Biochemist: An asparagine in a loop of this target is surrounded by residues from both chains of the starting antibody Fv. The target is a Streptococcus toxin of the RelE/ParE family, from a type II toxin-antitoxin system.

Its sequence is: MEKYRVIISPKLIEQIKSIRDYVANVKLSPETAERLVTAIFDEIESLELFPERGFDADEKIGVKIDKNGRSSRGIIIQNGKYIVIYTVNQEEHIVEVAFLFSSKTDYAKLFR

The starting Fv is: VH: QITLKESGPTLVKPTQTLTLTCTFSGFSVDDVNVMASWIRQPPGKALEWLASIQFDDEKDYNPSLKSRLTVTKDTSKNQVVLTMTNMDPVDTATYYCARLKNNNLDYWGQGTLVTVSS VL: DIQMTQSPSSLSTSVGDRVTITCRASQDIENLLAWYQQKPGKAPKLLIYDAKFLQSGVASRFSGSGSGTDFTFTISSLQPEDVATYFCQQMWGGLFTFGQGTKLEIK

A model of the two together, with the target as the first chain:
């Protein structure tokens, strides 16, 4: 079973940082926020194996999400709380993880 | 060894409040990857989800029952508590707690039958 | 609210037969569907998660397929111990809805 290299976009890093800051300062504590961030990264990094398991994100949203025309896939993490959107380059064995959104928002409008 | 166990009364009179406790072993109720859920099943009928609670105390309730339900968490005892007000004979059911992890309910308690009658 | 319609409601067939049960979601739930087995007086047991993945310790004769709105659960060769009620469950958006169940019997 071949591993993919998972590359996380600067945009996604900012989205995770926002989640961390909210949990650390508003909801709970810095310690819980650190554990949550670790769990989120672990789930994203799990895409190093079987990255084609995700659903068709372009079909779900109704547009081609990736500006370079690649097919976008999605997984749902944290028991339904977040959607992670990524592309797979099978030839280079690379997974490029682009976005993380709350599953309860109208994130699709950002691409129209 | 992961286990969940429901405890509470097995007989409740109409209009009374039901309080059920789920005690977890083998994992923490504060695990950021885990939710605790309450589900019930009336005899011979479909399963009905009642409520869930997350590590950060965020709660979700079945909209049709929300006004009667409260779910709380006690981290020090590794427990989750369900309260359901104004019980009626139609609420007679087996009440389960279950763990949600990786988008599935992978561990269930054995369930406790709660009978509501005078 | 996402409704799950399960078919058939009951099924009687012979040991060794292939069994097929379907669930239809009222809206697109992608692959967020699980299949459970429940024997009388027992808690449900997870068999299949994310539409097609077999839970650890579950026999390989059980399988699932589908995505979007139409899902299928299959027992490749029915065994006597498979007599139970089977149901699907979706969790899109963190809210749970269960199918009404399919009671499986051996004739």
């Amino acid at each position: 079973m071949e591993k993919y290299r998972v590359i996380i976009s600067p945009k996604l890093i900012e989205q995770i940082k926002s989640i961390r800051d909210y949990v650390a300062n508003v909801k709970l504590s810095p310690e819980t926020a650190e554990r949550l961030v670790t769990a989120i990264f672990d789930e994203i990094e799990s895409l190093e194996l079987f990255p084609e398991r995700g659903f068709d994100a372009d079909e779900k949203i109704g547009v081609k999400i990736d500006k370079n025309g690649r097919s976008s896939r999605g997984i749902i993490i944290q028991n339904g709380k977040y959607i992670v959107i990524y592309t797979v380059n099978q030839e280079e064995h690379i997974v490029e993880v682009a976005f993380l959104f709350s599953s309860k928002t109208d994130y699709a409008k950002l691409f129209r | 060894q992961i286990t969940l166990k429901e405890s509470g009364p097995t007989l409740v009179k109409p209009t009374q409040t039901l309080t059920l406790t789920c005690t977890f072993s083998g994992f923490s109720v504060d695990d950021v990857n885990v939710m605790a859920s309450w589900i019930r099943q009336p005899p011979g009928k479909a399963l009905e989800w009642l409520a869930s609670i997350q590590f950060d105390d965020e709660k979700d309730y079945n909209p049709s029952l929300k006004s009667r339900l409260t779910v709380t968490k006690d981290t020090s005892k590794n427990q989750v508590v369900l309260t359901m007000t104004n019980m009626d004979p139609v609420d007679t059911a087996t009440y389960y707690c279950a763990r949600l992890k990786n988008n599935n309910l992978d561990y269930w308690g054995q369930g406790t039958l709660v009978t509501v009658s005078s | 609210d996402i409704q799950m319609t399960q078919s058939p409601s009951s099924l009687s067939t012979s040991v060794g037969d292939r069994v097929t049960i379907t669930c239809r979601a009222s809206q697109d739930i992608e692959n967020l569907l699980a299949w459970y087995q429940q024997k009388p007086g027992k808690a449900p047991k997870l068999l299949i998660y994310d539409a097609k993945f077999l839970q650890s310790g579950v026999a390989s004769r059980f399988s699932g397929s589908g995505s979007g709105t139409d899902f299928t659960f299959t027992i490749s060769s029915l065994q006597p111990e498979d007599v139970a009620t089977y149901f699907c469950q979706q969790m899109w958006g963190g809210l749970f809805t269960f199918g009404q169940g399919t009671k499986l019997e051996i004739k």

How should I read the comparisons?

Structural biologist: The structures and every shift in binding are computed, with no measurement to confirm them. Numbering runs sequentially along each chain, without an antibody scheme, and that asparagine is target Asn79. Each design is compared with the best so far, the working design.

Biochemist: What does heavy-chain V32L do in CDR-H1?

Structural biologist: It is predicted to strengthen binding and gives the new working design. Valine rests against target Arg35 and Leu36, whereas leucine lies further along that helix, at Thr38 and Ala39. Heavy-chain Asp30 gains a salt bridge and backbone hydrogen bond to Arg35, and heavy-chain Asn33 bonds to the Ala39 backbone, although heavy-chain Asn103 loses a bond to Asn79. The longer side chain may seat the whole loop better.

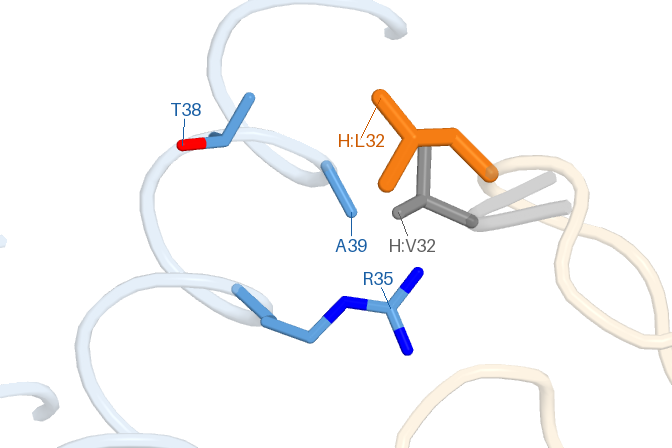
Heavy-chain V32L near target Arg35, Thr38 and Ala39, with the old binder overlaid on the new pose, the old side chain gray, the new one orange and target residues blue. These views use one predicted model apiece and draw its polar contacts as dashes; some don't hold up in repeat predictions, and the text doesn't count them.

Biochemist: And light-chain E30I, in CDR-L1?

Structural biologist: Predicted affinity increases, so the mutation is kept. Glutamate forms a salt bridge with target Lys60 and a hydrogen bond with Tyr107. Isoleucine gives those up but still lies against target Phe55, Lys60 and Ile76. That surface, including the lysine's hydrocarbon stem, is largely nonpolar and probably accommodates isoleucine more easily than a charge.

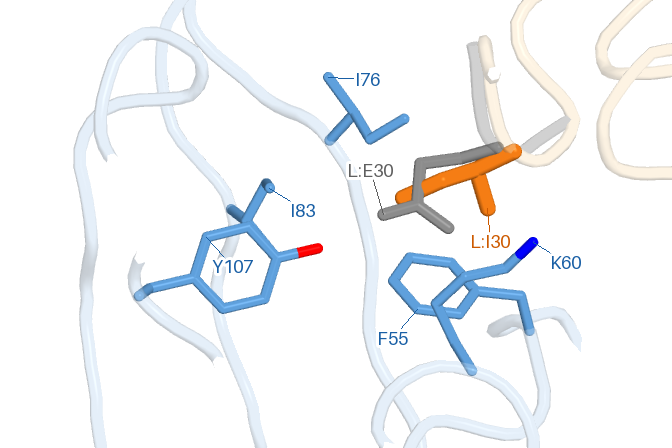
Light-chain E30I beside target Phe55, Lys60, Ile76, Ile83 and Tyr107.

Biochemist: How does heavy-chain N33K fare in CDR-H1?

Structural biologist: It is a far poorer predicted binder and is dropped. Asparagine fits against target Ala39 and Glu43 while hydrogen bonding to the Ala39 backbone and Gln78, linking helix and loop. Lysine only grazes Asp42 and Asn79, and heavy-chain Phe55 loses contact with Ala39. Despite the nearby acids, a short amide seems to fit much better than a long cation.

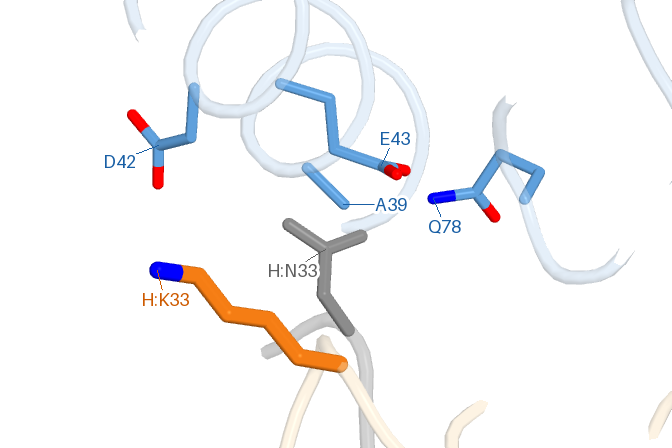
Heavy-chain N33K with target Ala39, Asp42, Glu43 and Gln78.

Biochemist: What about heavy-chain E58D in CDR-H2 together with light-chain I30V?

Structural biologist: The pair is predicted to weaken binding, and the working design stands. Aspartate preserves glutamate's salt bridge to target Lys81. Valine still meets target Phe55 and Lys60 but no longer reaches Ile76. Some contacts form elsewhere, while heavy-chain Asn33 loses its hold on the helix. Both side chains shorten at once, so neither can be blamed alone.

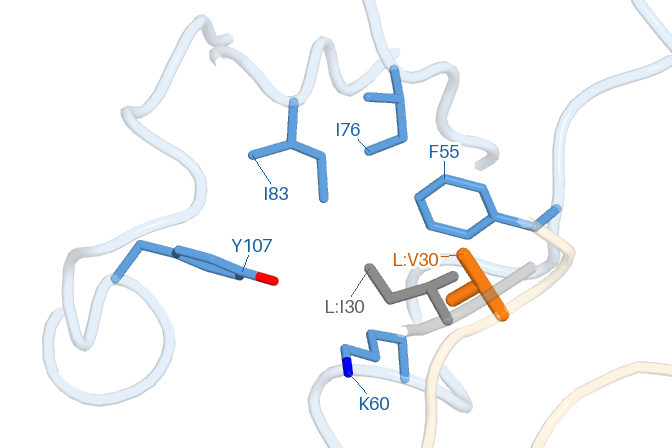
Light-chain I30V beside target Phe55, Lys60, Ile76, Ile83 and Tyr107.

Biochemist: What happens with light-chain W92L, in CDR-L3?

Structural biologist: This is a better predicted binder and becomes the working design. Tryptophan presses against target Ile76, Ile83 and Ser103, whereas leucine only brushes Ile76, Gly80 and Ser103. Heavy-chain Gln54 gains a hydrogen bond to target Lys81. The reduced packing doesn't explain the gain, though removing a bulky ring might let the rest of the interface settle.

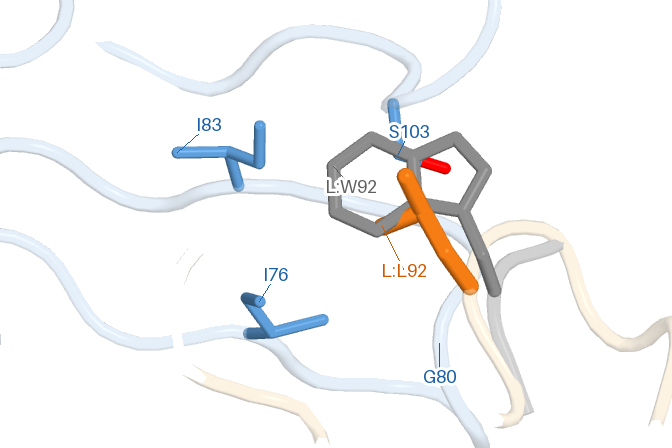
Light-chain W92L near target Ile76, Gly80, Ile83 and Ser103.

Biochemist: And light-chain D28K, in CDR-L1?

Structural biologist: Predicted affinity decreases sharply, so aspartate stays. It makes a salt bridge with target Lys60, and a lysine could put like charges together. That is only an inference, because this variant cannot be placed reliably on the target.

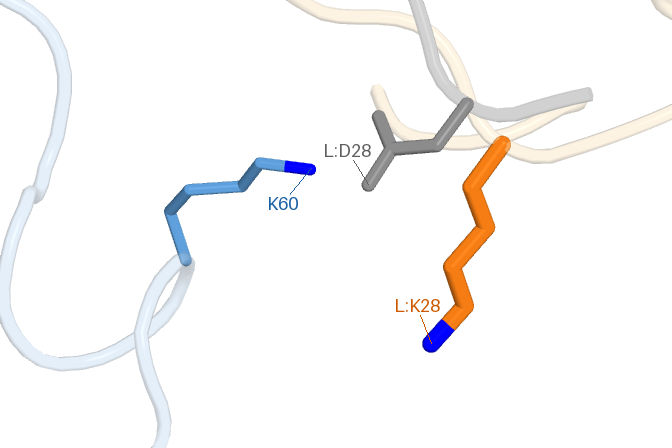
Light-chain D28K near target Lys60, with the variant overlaid on the earlier design's pose.

Biochemist: What comes of heavy-chain M35A in CDR-H1 with light-chain F96I in CDR-L3?

Structural biologist: Together they are predicted to strengthen binding, and both are carried forward. Methionine lies against target Asn79, which alanine hardly reaches, and neither light-chain residue makes a consistent target contact. Heavy-chain Asn103 now nestles against Asn79 and regains its backbone hydrogen bond, while heavy-chain Gln54 switches its bond from Lys81 to Asn79. Smaller side chains may make room around that asparagine, but their contributions can't be separated.

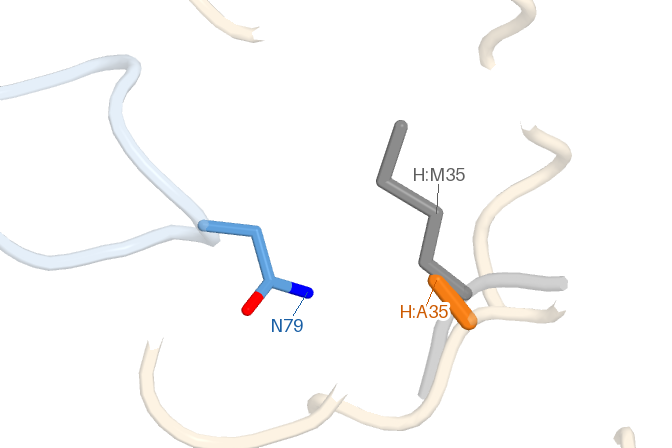
Heavy-chain M35A beside target Asn79.

Biochemist: What does heavy-chain N102R do in CDR-H3?

Structural biologist: Predicted affinity is about the same, and the working design is retained. Both residues bond to target Asn79 through their own backbone, which may explain why the side chain matters little. Heavy-chain Leu32 and Asn33 add contacts on the helix, while heavy-chain Gln54 loses its bond to Asn79.

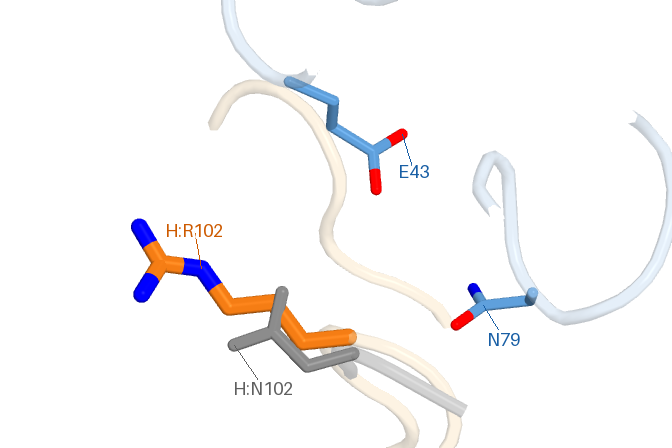
Heavy-chain N102R with target Glu43 and Asn79.

Biochemist: And heavy-chain L100T, in the same loop?

Structural biologist: It is a comparable predicted binder and isn't adopted. Threonine sits against target Asn79 as leucine does, so a smaller, more polar residue appears sufficient. Heavy-chain Gln54 loses its bond to Asn79, while heavy-chain Asn33 gains one to target Asp42.

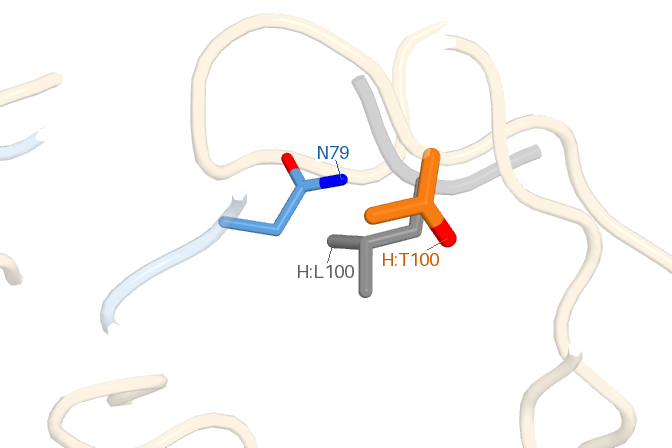
Heavy-chain L100T beside target Asn79.

Biochemist: How about heavy-chain Q54N, in CDR-H2?

Structural biologist: Predicted binding hardly moves, so glutamine remains. The shorter amide loses the hydrogen bond to target Asn79 and only skims it and Gln78. Either that bond contributes little, or a new contact between heavy-chain Leu32 and target Ala39 compensates.

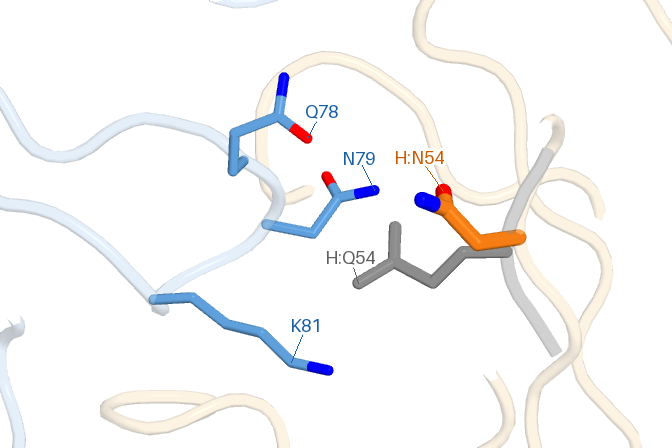
Heavy-chain Q54N near target Gln78, Asn79 and Lys81.

Biochemist: What does heavy-chain D30W do in CDR-H1?

Structural biologist: It leaves predicted affinity essentially unchanged and isn't kept. Aspartate's salt bridge with target Arg35 gives way to tryptophan lying against that arginine, and the backbone hydrogen bond survives. Aromatic rings often pair well with arginine, so this may be an even trade.

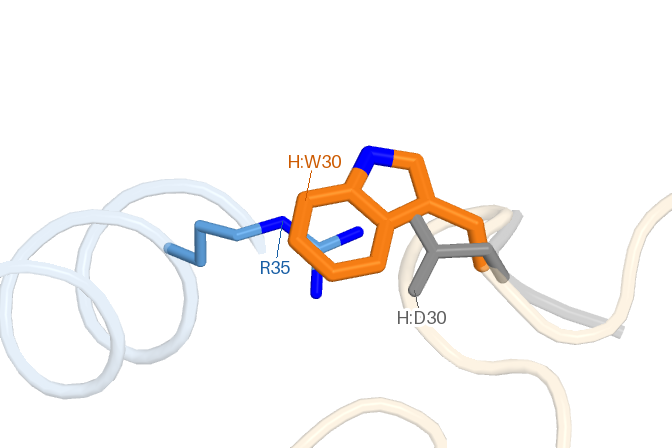
Heavy-chain D30W beside target Arg35.

Biochemist: And heavy-chain Q54E?

Structural biologist: Predicted binding stays level, and the working design keeps glutamine. Glutamate has nearly the same shape and also hydrogen bonds to target Asn79. Its charge brings no evident advantage, even with target Lys81 nearby.

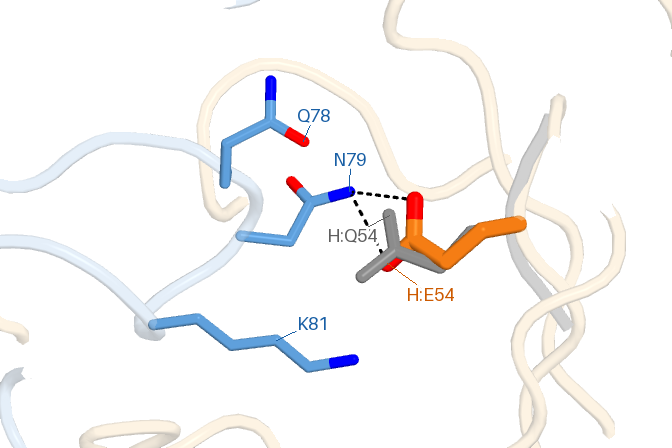
Heavy-chain Q54E near target Gln78, Asn79 and Lys81.

Biochemist: What happens with light-chain D28G?

Structural biologist: Predicted affinity is about the same, so it isn't carried forward. Glycine gives up both the packing and the salt bridge with target Lys60, which suggests they are dispensable. The large predicted penalty for lysine here therefore more likely reflects its positive charge or length than the missing aspartate.

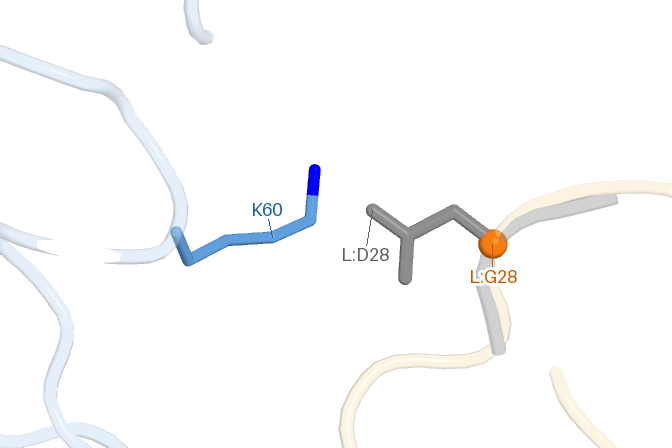
Light-chain D28G near target Lys60.

Biochemist: How does heavy-chain D30Y compare?

Structural biologist: It is neither a better nor a poorer predicted binder, and aspartate stays. Tyrosine replaces the salt bridge with packing against target Arg35 and adds a hydrogen bond to target Glu31, without net benefit. Aspartate, tryptophan and tyrosine all keep the backbone bond to Arg35, which may account for the tolerance.

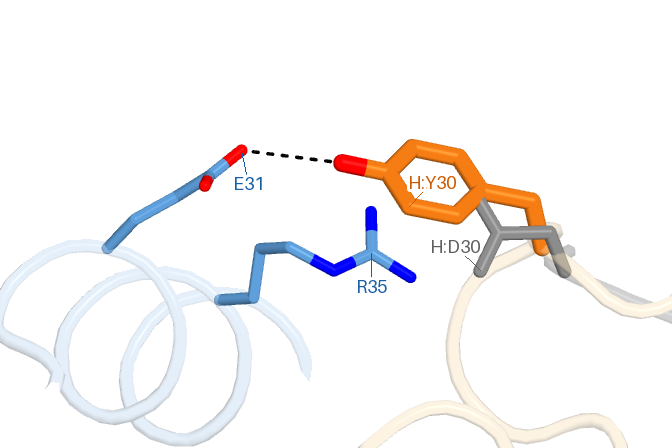
Heavy-chain D30Y with target Glu31 and Arg35.

Biochemist: What about heavy-chain N102H?

Structural biologist: No real change in binding is predicted, and the working design stands. Histidine makes the same backbone hydrogen bond to target Asn79 as asparagine and arginine, supporting the idea that this position works through its main chain.

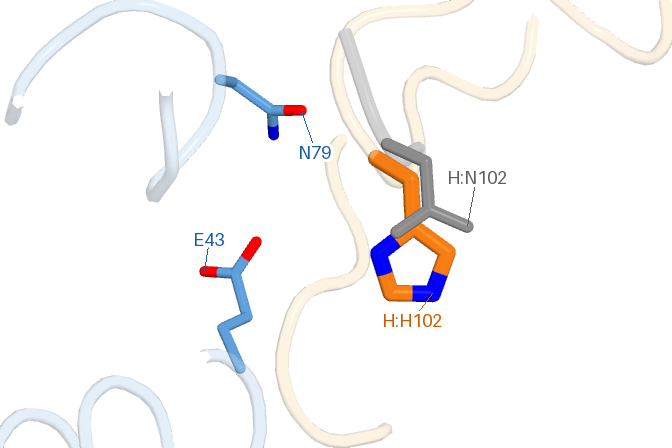
Heavy-chain N102H with target Glu43 and Asn79.

Biochemist: And heavy-chain L100R combined with light-chain L92W?

Structural biologist: They are predicted to weaken binding greatly, and neither is kept. Arginine still lies against target Asn79 and adds a bond to its backbone, while tryptophan restores firmer contact with Ile76 and Ser103. Heavy-chain Asn103, however, loses its packing and hydrogen bonds with Asn79, so the added bulk may crowd it out. Tryptophan is already disfavored in the earlier comparison, and arginine's share is unknown.

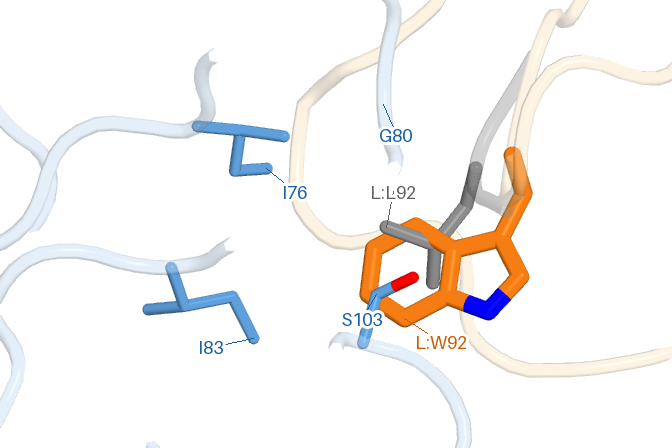
Light-chain L92W near target Ile76, Gly80, Ile83 and Ser103.

Biochemist: What does light-chain N31Y do in CDR-L1?

Structural biologist: Predicted affinity holds steady, so asparagine remains. It touches target Phe55, whereas tyrosine also reaches Ile75 and Ile76 and bonds to the Ile76 backbone. Losses elsewhere may cancel that: light-chain Phe53 leaves target Arg53, and Asn79 loses its bond with heavy-chain Gln54 and its packing with heavy-chain Asn103.

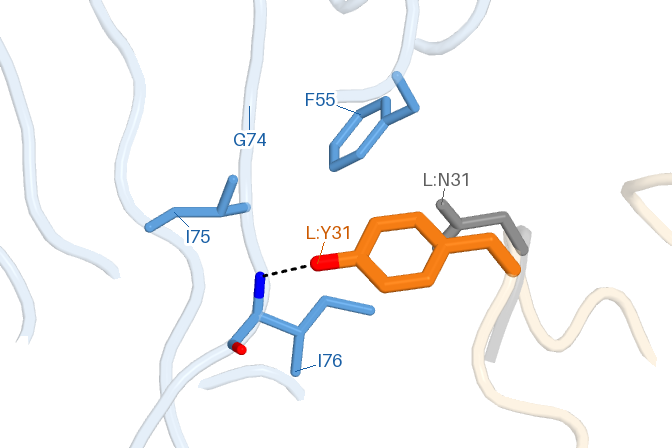
Light-chain N31Y beside target Phe55, Gly74, Ile75 and Ile76.

Biochemist: How about light-chain M91L, in CDR-L3?

Structural biologist: It is an equivalent predicted binder and isn't adopted. Leucine, similarly sized and nonpolar, takes methionine's place against target Asn79. The heavy-chain Gln54 bond and heavy-chain Asn103 packing at Asn79 disappear, apparently at little cost.

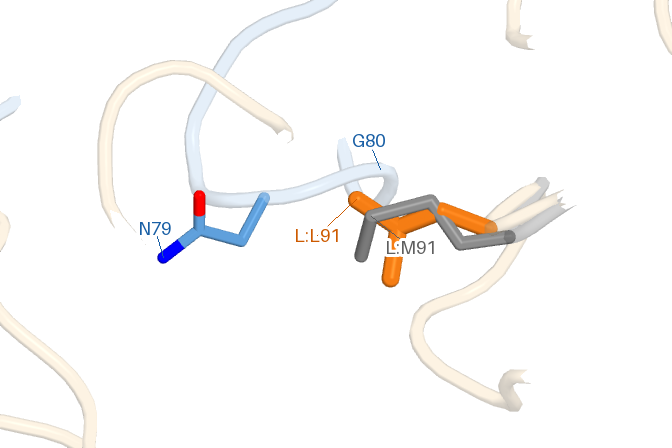
Light-chain M91L with target Asn79 and Gly80.

Biochemist: Which design is best overall?

Structural biologist: The one carrying heavy-chain V32L and M35A with light-chain E30I, W92L and F96I. It is a far better predicted binder than the start, and its interface is modelled with confidence.

Its sequence is: VH: QITLKESGPTLVKPTQTLTLTCTFSGFSVDDLNVAASWIRQPPGKALEWLASIQFDDEKDYNPSLKSRLTVTKDTSKNQVVLTMTNMDPVDTATYYCARLKNNNLDYWGQGTLVTVSS VL: DIQMTQSPSSLSTSVGDRVTITCRASQDIINLLAWYQQKPGKAPKLLIYDAKFLQSGVASRFSGSGSGTDFTFTISSLQPEDVATYFCQQMLGGLITFGQGTKLEIK

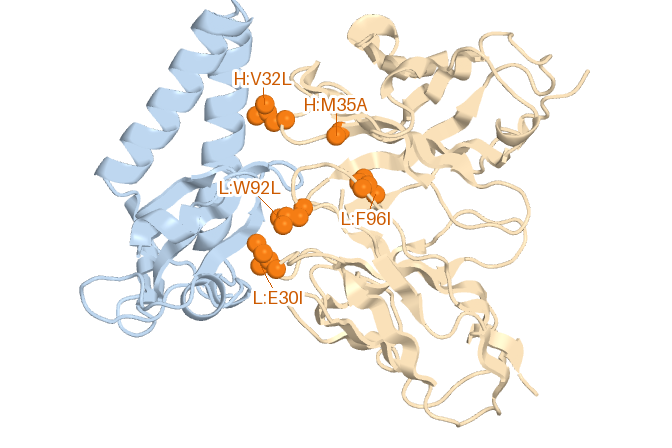
The whole final complex, with the target pale blue, the binder pale orange and side chains that differ from the start as orange spheres.

Biochemist: So what does this target want from a binder?

Structural biologist: The predictions favor a snug but uncrowded setting for target Asn79. Heavy-chain Leu100 and light-chain Met91 supply packing, with threonine and leucine respectively tolerated. Heavy-chain Asn103 and the backbone of heavy-chain residue 102 supply hydrogen bonds. Smaller side chains are favored nearby: leucine at light-chain 92, and heavy-chain Ala35 with light-chain Ile96 as a pair.

On the target helix, the predictions favor leucine at heavy-chain 32 and a short amide at 33, with heavy-chain Phe55 covering Arg35, Leu36 and Ala39. On the patch formed by target Phe55, Lys60 and Ile76, they favor nonpolar isoleucine at light-chain 30. Heavy-chain Glu58 and Asp60 pair with target lysines, though the salt bridges from heavy-chain Asp30 and light-chain Asp28 each appear replaceable.

They argue against lysine at heavy-chain 33 or light-chain 28, against shortening heavy-chain 58 and light-chain 30 together, and against tryptophan at light-chain 92, especially alongside arginine at heavy-chain 100. Extra contacts alone don't reliably raise predicted affinity.